Researcher: How does an antibody grip a surface crowded with carboxylates but interrupted by aromatic and aliphatic patches? That is the problem posed by this site on a DUF2004 domain-containing protein from Gemella morbillorum.

The target sequence is: MTTLWYDSGYEFKVGVLDTFAEFLRNSENYFEKAKEALKCYLKEDDQYIVFHEEELELDISDEICEFVKQMKVELISLWAGENFISVDFMINPEESDQILCVKFNDGLEVESIDWES

The starting antibody Fv is: VH: QVQLVQSGAEVKKPGASVKVSCKASGYTSKYARTQWVRQAPGQGLEWMGEIRTRRDITEYTENFKDRVTMTRDTSTSTVYMELSSLRSEDTAVYYCARTQRDRETKRLEAVWGQGTLVTVSS VL: DIQMTQSPSSLSASVGDRVTITCGASENIIFFLNWYQQKPGKAPKLLIYGASSLMDGVPSRFSGSGSGTDFTLTISSLQPEDFATYYCQNQYSYPKTFGQGTKVEIK

Predicted complex (target, then binder):
Amino acid sequence: MTTLWYDSGYEFKVGVLDTFAEFLRNSENYFEKAKEALKCYLKEDDQYIVFHEEELELDISDEICEFVKQMKVELISLWAGENFISVDFMINPEESDQILCVKFNDGLEVESIDWES
Amino acid sequence: QVQLVQSGAEVKKPGASVKVSCKASGYTSKYARTQWVRQAPGQGLEWMGEIRTRRDITEYTENFKDRVTMTRDTSTSTVYMELSSLRSEDTAVYYCARTQRDRETKRLEAVWGQGTLVTVSS
Amino acid sequence: DIQMTQSPSSLSASVGDRVTITCGASENIIFFLNWYQQKPGKAPKLLIYGASSLMDGVPSRFSGSGSGTDFTLTISSLQPEDFATYYCQNQYSYPKTFGQGTKVEIK
Repeated sequence: MTTLWYDSGYEFKVGVLDTFAEFLRNSENYFEKAKEALKCYLKEDDQYIVFHEEELELDISDEICEFVKQMKVELISLWAGENFISVDFMINPEESDQILCVKFNDGLEVESIDWES
Repeated sequence: QVQLVQSGAEVKKPGASVKVSCKASGYTSKYARTQWVRQAPGQGLEWMGEIRTRRDITEYTENFKDRVTMTRDTSTSTVYMELSSLRSEDTAVYYCARTQRDRETKRLEAVWGQGTLVTVSS
Repeated sequence: DIQMTQSPSSLSASVGDRVTITCGASENIIFFLNWYQQKPGKAPKLLIYGASSLMDGVPSRFSGSGSGTDFTLTISSLQPEDFATYYCQNQYSYPKTFGQGTKVEIK
């Protein structure tokens, strides 16, 4: 699912729309960039994996590469006023509401990953 | 709150070994990571390695790989760093540092031990 | 090994000044960078993780930015308690090397 966010009366800048179009045109490549960043995030902080394994007792891989391969893109948000893109990744959207939100800056580089619910 | 208490200062001769302990008190996650960092007098921070509690995985800087061993005792919430074949340039303050994430708030918690001075002199 | 290069090595500043410290990585580390503050005789303190996320209890005058290879720590209005040495640290891959440090002194 893809959502465009903007304030009432916002005048769209050509550069912002070009950035969004580039992202959507090449979305699979940007999803792979996000997944590489997610692997690094989970190597540094594996609590998202641990939560799903121990608290929810889901049958999931605790190996990081395989875990990230199983994550699903649930939402793409295009923030026109703020000029960034976020991608919500979830391991099991049917049984968990826990999100790893990957944010891309206006240069289409991964800027942050946040755990949300 | 997690606190880290390290073992006391040590004076060693060249060629000896030192084993520094780092005990966590308070609530601790069994999935925390503990890094070891040293600082020679008047110098910056030098990363030595880290130990992960979940799978007993260790990683060391190449310079220390042949001389350092990091271990843990989960029953006492203690991590150890042992450095062998000591040289005068190993004189430094040795720090342990631990990070973990609160599962309810998802906030990162980070804490450093008070440091352990190891002096290597002949 | 990823090398972390801080600039400047030291600076003198007055209370109320805006201070900017940079950290360059020899390879792309995305946003996996920490900033630490260390006062003499004390252990380092984690200020910022993931390039821009403030630790609890860190004053909002501290901010971090950057991604890729170029990172910045900013203190918007320097306070007496901010005179310290600041370090960046690679969090992307082993070894998790530190920058050489930036000493911020009272002018």

Modeller: The site spans an acidic helical stretch, strand residues and nearby loops. Every structure and binding effect we discuss is computed, not measured. Numbering runs sequentially along each chain; antibody residues carry VH or VL, and those without a prefix belong to the target.

Researcher: Take the starting Fv as the working design. Is binding lower or higher after VH R101Y?

Modeller: Lower, by prediction, so the arginine stays. From CDR-H3 it forms a salt bridge with D45 and lies against D45, Q47 and W115. The tyrosine variant cannot be placed reliably, so the lost charge pairing is only a plausible explanation.

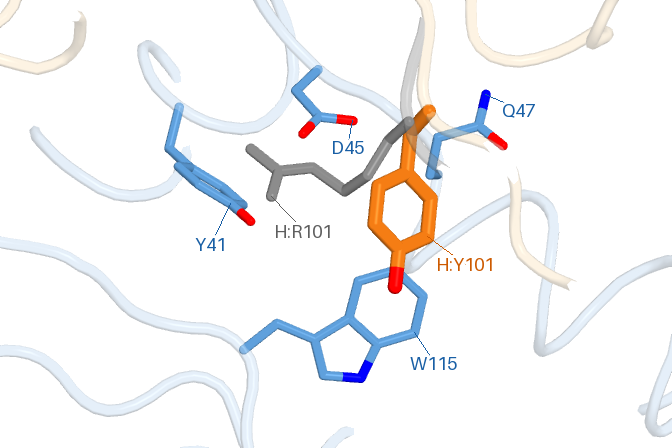
VH R101Y is overlaid on the earlier pose near Y41, D45, Q47 and W115, with the old side chain gray, the new one orange and target residues blue. Here and below, any dashes link polar atoms that lie close in one sampled model; the discussion ignores those that don't recur across predictions.

Researcher: Would the antibody bind better or worse after VH Y31P?

Modeller: Better, in the model, and proline joins the working design. This CDR-H1 tyrosine touches V50 and hydrogen-bonds to E54, whereas proline makes no consistent contact. Meanwhile, VH R103 gains packing against F51. Proline restricts the backbone, so the benefit may come indirectly through loop shape.

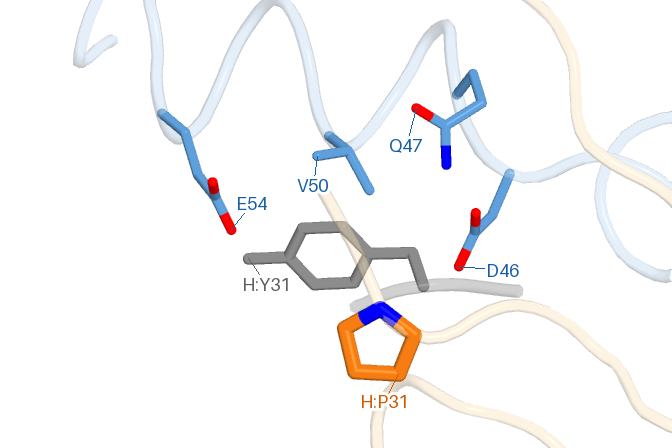
VH Y31P is shown with target D46, Q47, V50 and E54.

Researcher: Which direction does affinity move with VH R54H?

Modeller: It is predicted to stay about level, so arginine remains. In CDR-H2 it pairs with D46, E53 and D62 and touches V50, while histidine only hydrogen-bonds to D46. Other residues may compensate: VH R55 gains a salt bridge to D46, and VH P31 meets Q47.

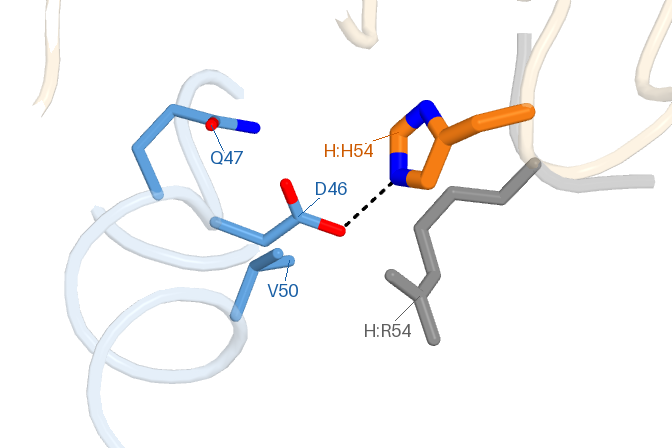
VH R54H is shown near target D46, Q47 and V50, with the old binder overlaid on the new pose.

Researcher: Would VH R54Y hurt how the antibody sticks?

Modeller: Yes, it is predicted to hurt badly, and it is dropped. Tyrosine cannot form the arginine's salt bridges, and no dependable pose emerges. Since histidine is tolerated, charge loss alone seems insufficient; the larger ring may fit poorly among these acids.

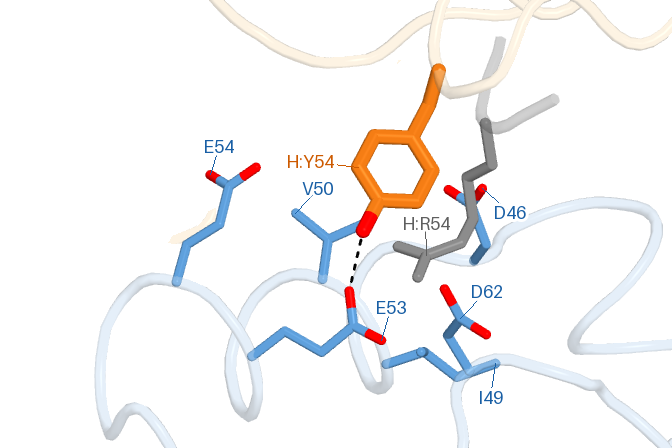
VH R54Y is shown with target D46, V50, E53 and D62.

Researcher: Would VH K106Y/VL Y92M count as affinity-maturing?

Modeller: No, computed affinity erodes sharply, and neither change is kept. The CDR-H3 lysine hydrogen-bonds to Q98 and rests on W115, while the CDR-L3 tyrosine covers C40. The variant's placement is uncertain, and either substitution could be responsible.

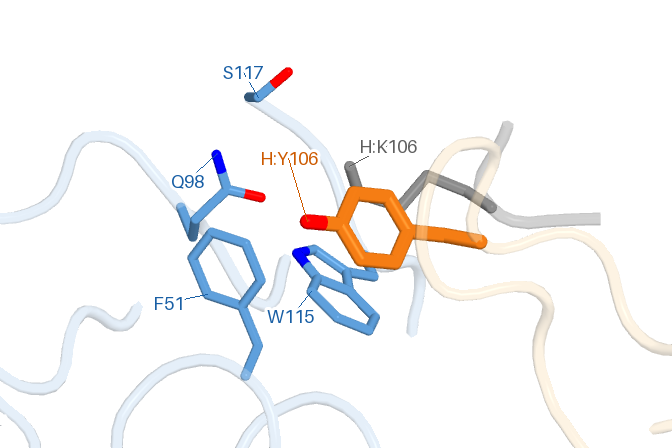
VH K106Y is overlaid on the earlier pose near target F51, Q98, W115 and S117.

Researcher: Is binding lower or higher after VH R54F/VL F31V?

Modeller: Much lower, the prediction says, so the pair is set aside. It removes the salt bridges of VH R54 and shrinks VL F31, the CDR-L1 ring lying along V110 through I113. There is no trustworthy new pose. Phenylalanine may share tyrosine's difficulty at VH 54, and valine may cover too little strand, but this step cannot separate the two.

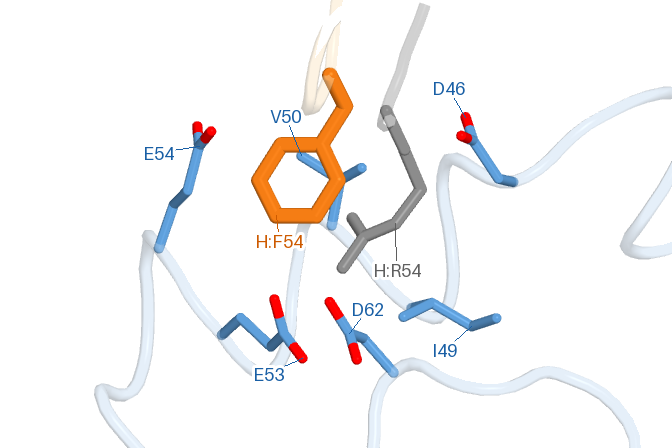
VH R54F is shown with target D46, V50, E53 and D62.

Researcher: Would it bind better or worse with VH K106W alone?

Modeller: Far worse, as modelled, so lysine stays. The variant has no well-defined placement. Lysine offers a slender hydrocarbon stem to W115 and an amine to Q98, a combination that a bulky ring probably cannot reproduce here. That would also fit the earlier pair containing tyrosine.

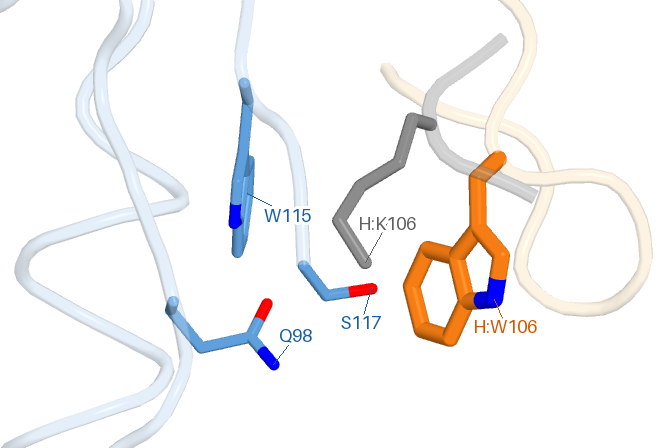
VH K106W is overlaid on the earlier pose near target Q98, W115 and S117.

Researcher: Which way does affinity move with VH R52K/VH R103W?

Modeller: Upward, by prediction, and both enter the working design. In CDR-H2, VH R52 only grazes K43, whereas lysine hydrogen-bonds to its backbone. In CDR-H3, VH R103 pairs with E54 and E55, hydrogen-bonds to Q47 and touches V50 and F51. Tryptophan instead lies against F51, E55 and W115, while VH R54 picks up a salt bridge to E54. A broad ring plausibly suits those aromatic neighbours, though neither change can take sole credit.

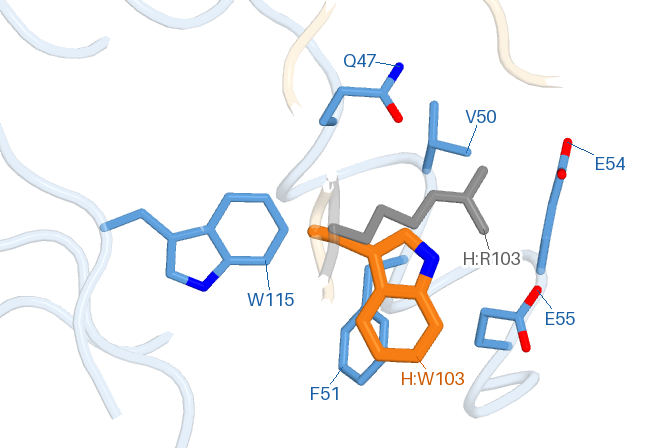
VH R103W is shown with target Q47, V50, F51, E54, E55 and W115.

Researcher: Would VL F32P hurt binding?

Modeller: Yes, a severe loss is expected, and phenylalanine is retained. This CDR-L1 ring sits against C40 and Y41. Proline removes that aromatic surface and may distort the loop, though the variant yields no reliable complex to inspect.

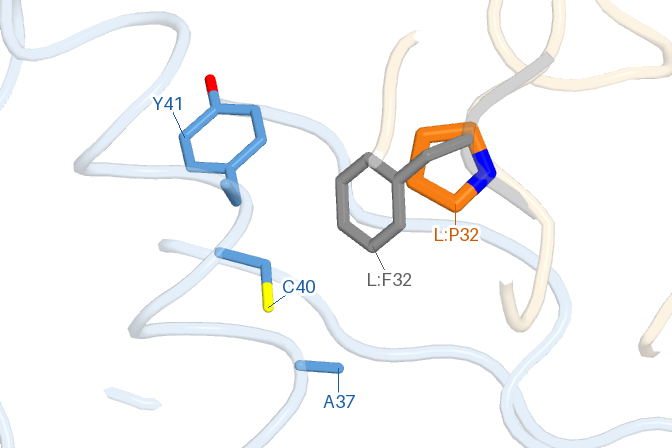
VL F32P is overlaid on the earlier pose near target A37, C40 and Y41.

Researcher: Would the combination VL F32P/VL Q91K mature affinity?

Modeller: No, predicted affinity again falls steeply, and both are discarded. VL Q91 in CDR-L3 only brushes E44. Lysine could in principle pair with that acid, but no convincing pose results. It fails to rescue the proline, and its own effect remains unknown.

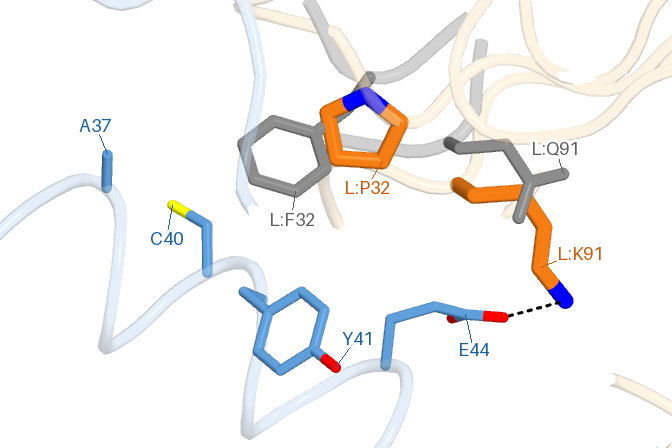
VL F32P/VL Q91K is shown with target A37, C40, Y41 and E44.

Researcher: Is binding lower or higher after VL K96Y?

Modeller: Higher, as computed, and tyrosine is carried forward. The CDR-L3 lysine forms a salt bridge with E44, while tyrosine scarcely reaches K43 and E44. VH R33 also loses its bridge to E44, and VH R101 its packing on D45. In return, VL Q91 settles against E44, and VH W103 gains a hydrogen bond to Q47 and contact with V50. The benefit may lie in how the wider interface seats itself.

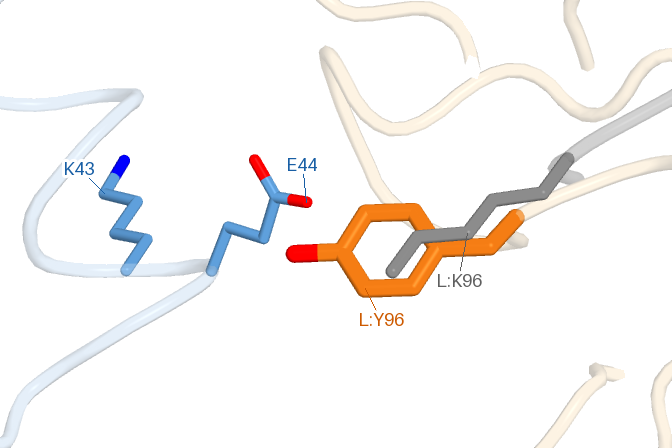
VL K96Y is shown with target K43 and E44.

Researcher: Would it bind better or worse after VH L108Y/VL F31M?

Modeller: Worse, in the prediction, so neither is adopted. The CDR-H3 leucine hardly meets D45, whereas tyrosine hydrogen-bonds to E44, and methionine covers the same V110 to I113 stretch as phenylalanine. VH R33 regains its E44 bridge, and VH Q100 meets Q47. However, VH R101 trades its D45 bridge and Q47 packing for a hydrogen bond to Y41. That trade, or losing the flat ring on the strand, might outweigh the additions.

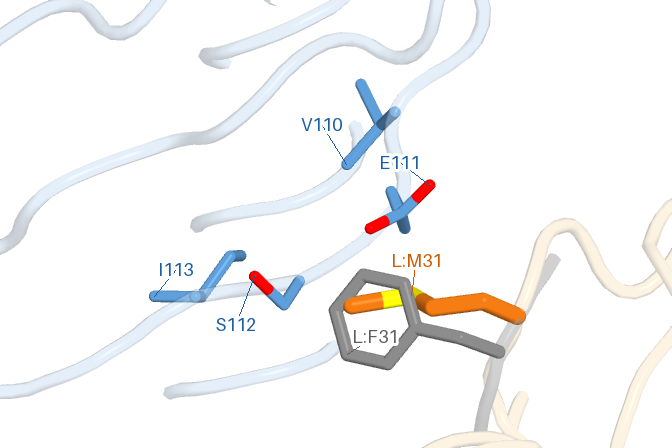
VL F31M is shown with target V110, E111, S112 and I113.

Researcher: Where does affinity go with VL Q91E?

Modeller: Sharply downward, the model predicts, so glutamine stays. Both side chains rest against E44, but glutamate brings a negative charge close to it. As their shapes are so similar, repulsion is the likely cause. VH R54 also loses contact with V50.

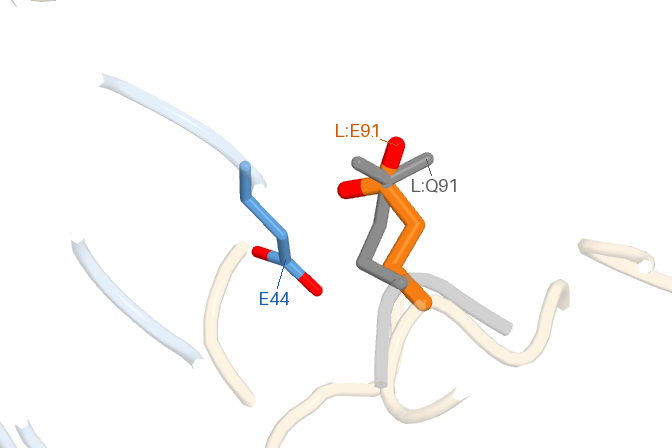
VL Q91E is shown with target E44.

Researcher: Would VH R54K hurt the antibody's hold?

Modeller: No real effect is predicted, and the working design keeps arginine. At this stage it touches V50 and pairs with E53. Lysine keeps that bridge and lies against E53, while VH R55 loses its own bridge to that acid. Either flexible cation seems acceptable here.

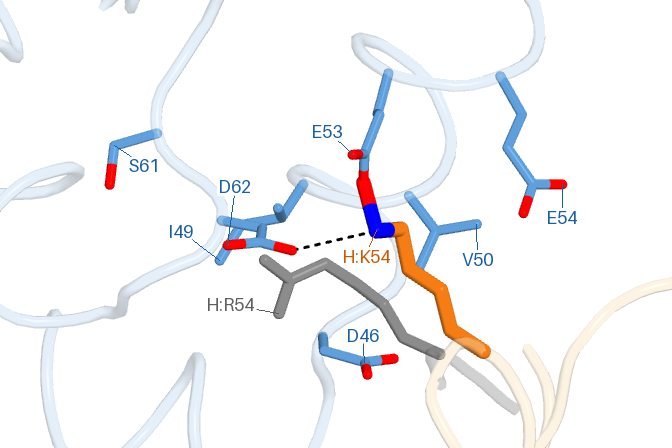
VH R54K is shown with target V50, E53, E54 and D62.

Researcher: Would VH P31Y/VH W103R be affinity-maturing?

Modeller: No, restoring these starting residues greatly erodes predicted affinity, and the pair is dropped. Proline now touches V50, while tryptophan hydrogen-bonds to Q47 and contacts V50, F51, E55 and W115. The reverted variant has no secure pose. This supports the current pair without showing how much each contributes.

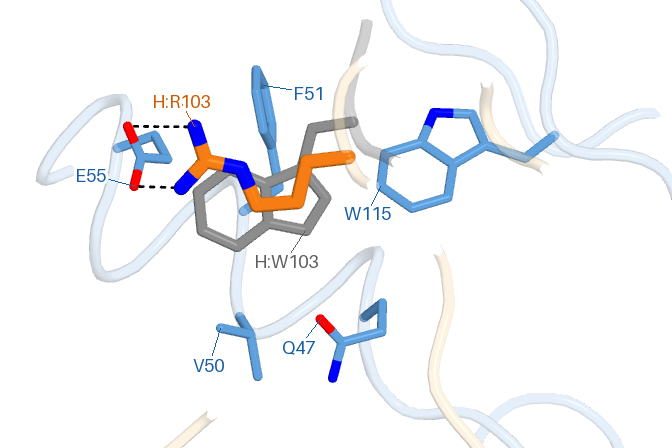
VH W103R is shown with target Q47, V50, F51, E55 and W115.

Researcher: Is binding lower or higher after VH P31S/VH W103M?

Modeller: Lower, by computation, so the working design stands. Serine keeps the V50 contact and adds Q47. Methionine touches Q47, F51 and W115 but lacks tryptophan's hydrogen bond and its reach to V50 and E55. VH S29, VH K30 and VH R33 gain polar interactions, while VH R55 loses its E53 bridge and D62 packing. Reduced coverage or a looser CDR-H1 could explain the decline.

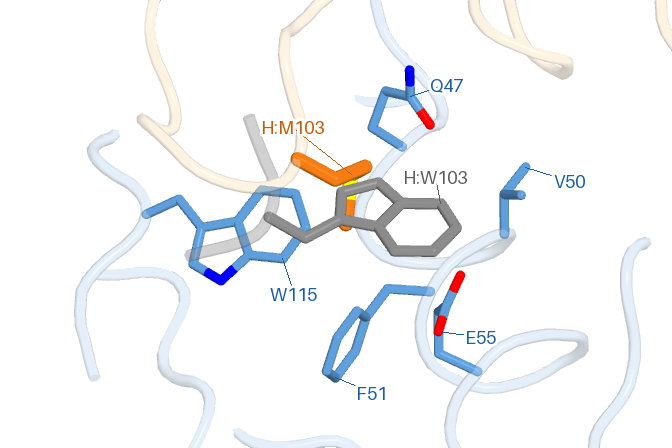
VH W103M is shown with target Q47, V50, F51, E55 and W115.

Researcher: Would it bind better or worse after VH R54H/VH R55K?

Modeller: Better, according to the prediction, and both are kept. Histidine preserves the V50 contact, replaces the E53 salt bridge with hydrogen bonds to E53 and E54, and rests against E54. Next door in CDR-H2, lysine retains arginine's bridges to E53 and D62, though not its packing on D62. Histidine alone is neutral in the earlier background, so the gain may depend on the lysine or on the intervening changes.

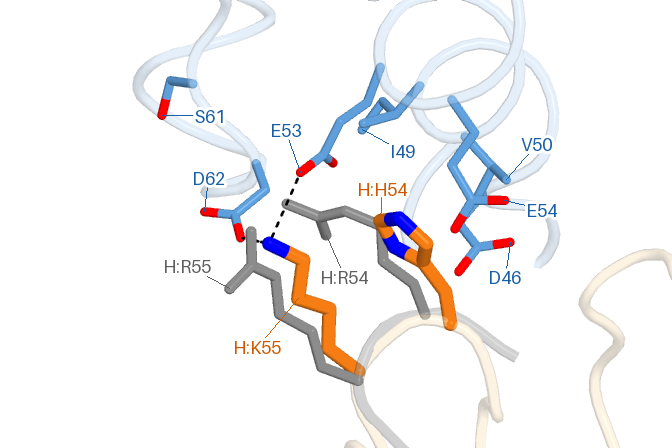
VH R54H/VH R55K is shown with target V50, E53, E54 and D62.

Researcher: Which design comes out best overall?

Modeller: The one carrying VH Y31P/R52K/R54H/R55K/R103W and VL K96Y. It is predicted to bind far better than the start, and its interface is modelled with confidence.

Its sequence is: VH: QVQLVQSGAEVKKPGASVKVSCKASGYTSKPARTQWVRQAPGQGLEWMGEIKTHKDITEYTENFKDRVTMTRDTSTSTVYMELSSLRSEDTAVYYCARTQRDWETKRLEAVWGQGTLVTVSS VL: DIQMTQSPSSLSASVGDRVTITCGASENIIFFLNWYQQKPGKAPKLLIYGASSLMDGVPSRFSGSGSGTDFTLTISSLQPEDFATYYCQNQYSYPYTFGQGTKVEIK

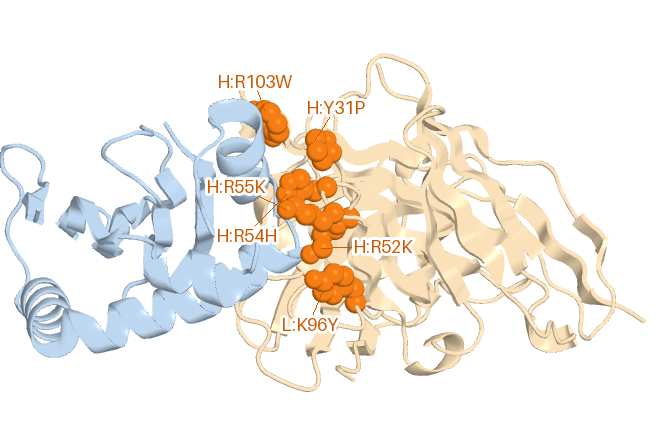
The whole final complex shows the target in pale blue and the binder in pale orange, with side chains that differ from the start as orange spheres.

Researcher: So what does this target want from a binder?

Modeller: The predictions favor well-placed positive charge: VH R101 at D45, VH K55 at E53 and D62, and a slender VH K106 by Q98 and W115. VH R33 and VH K52 add hydrogen bonds to the target's backbone. Yet some salt bridges are dispensable even on this acidic site, as tyrosine at VL 96 shows.

They also favor aromatic cover for the nonpolar patches, with VH W103 against F51 and W115, VL F31 along V110 to I113, and VL F32 and VL Y92 around C40, although much of that evidence comes from paired changes. Proline suits VH 31, and VH 54 accepts histidine or a flexible cation.

They disfavor an acid at VL 91 beside E44, proline at VL 32, tyrosine at VH 101, bulky aromatics at VH 106, and tyrosine or probably phenylalanine at VH 54.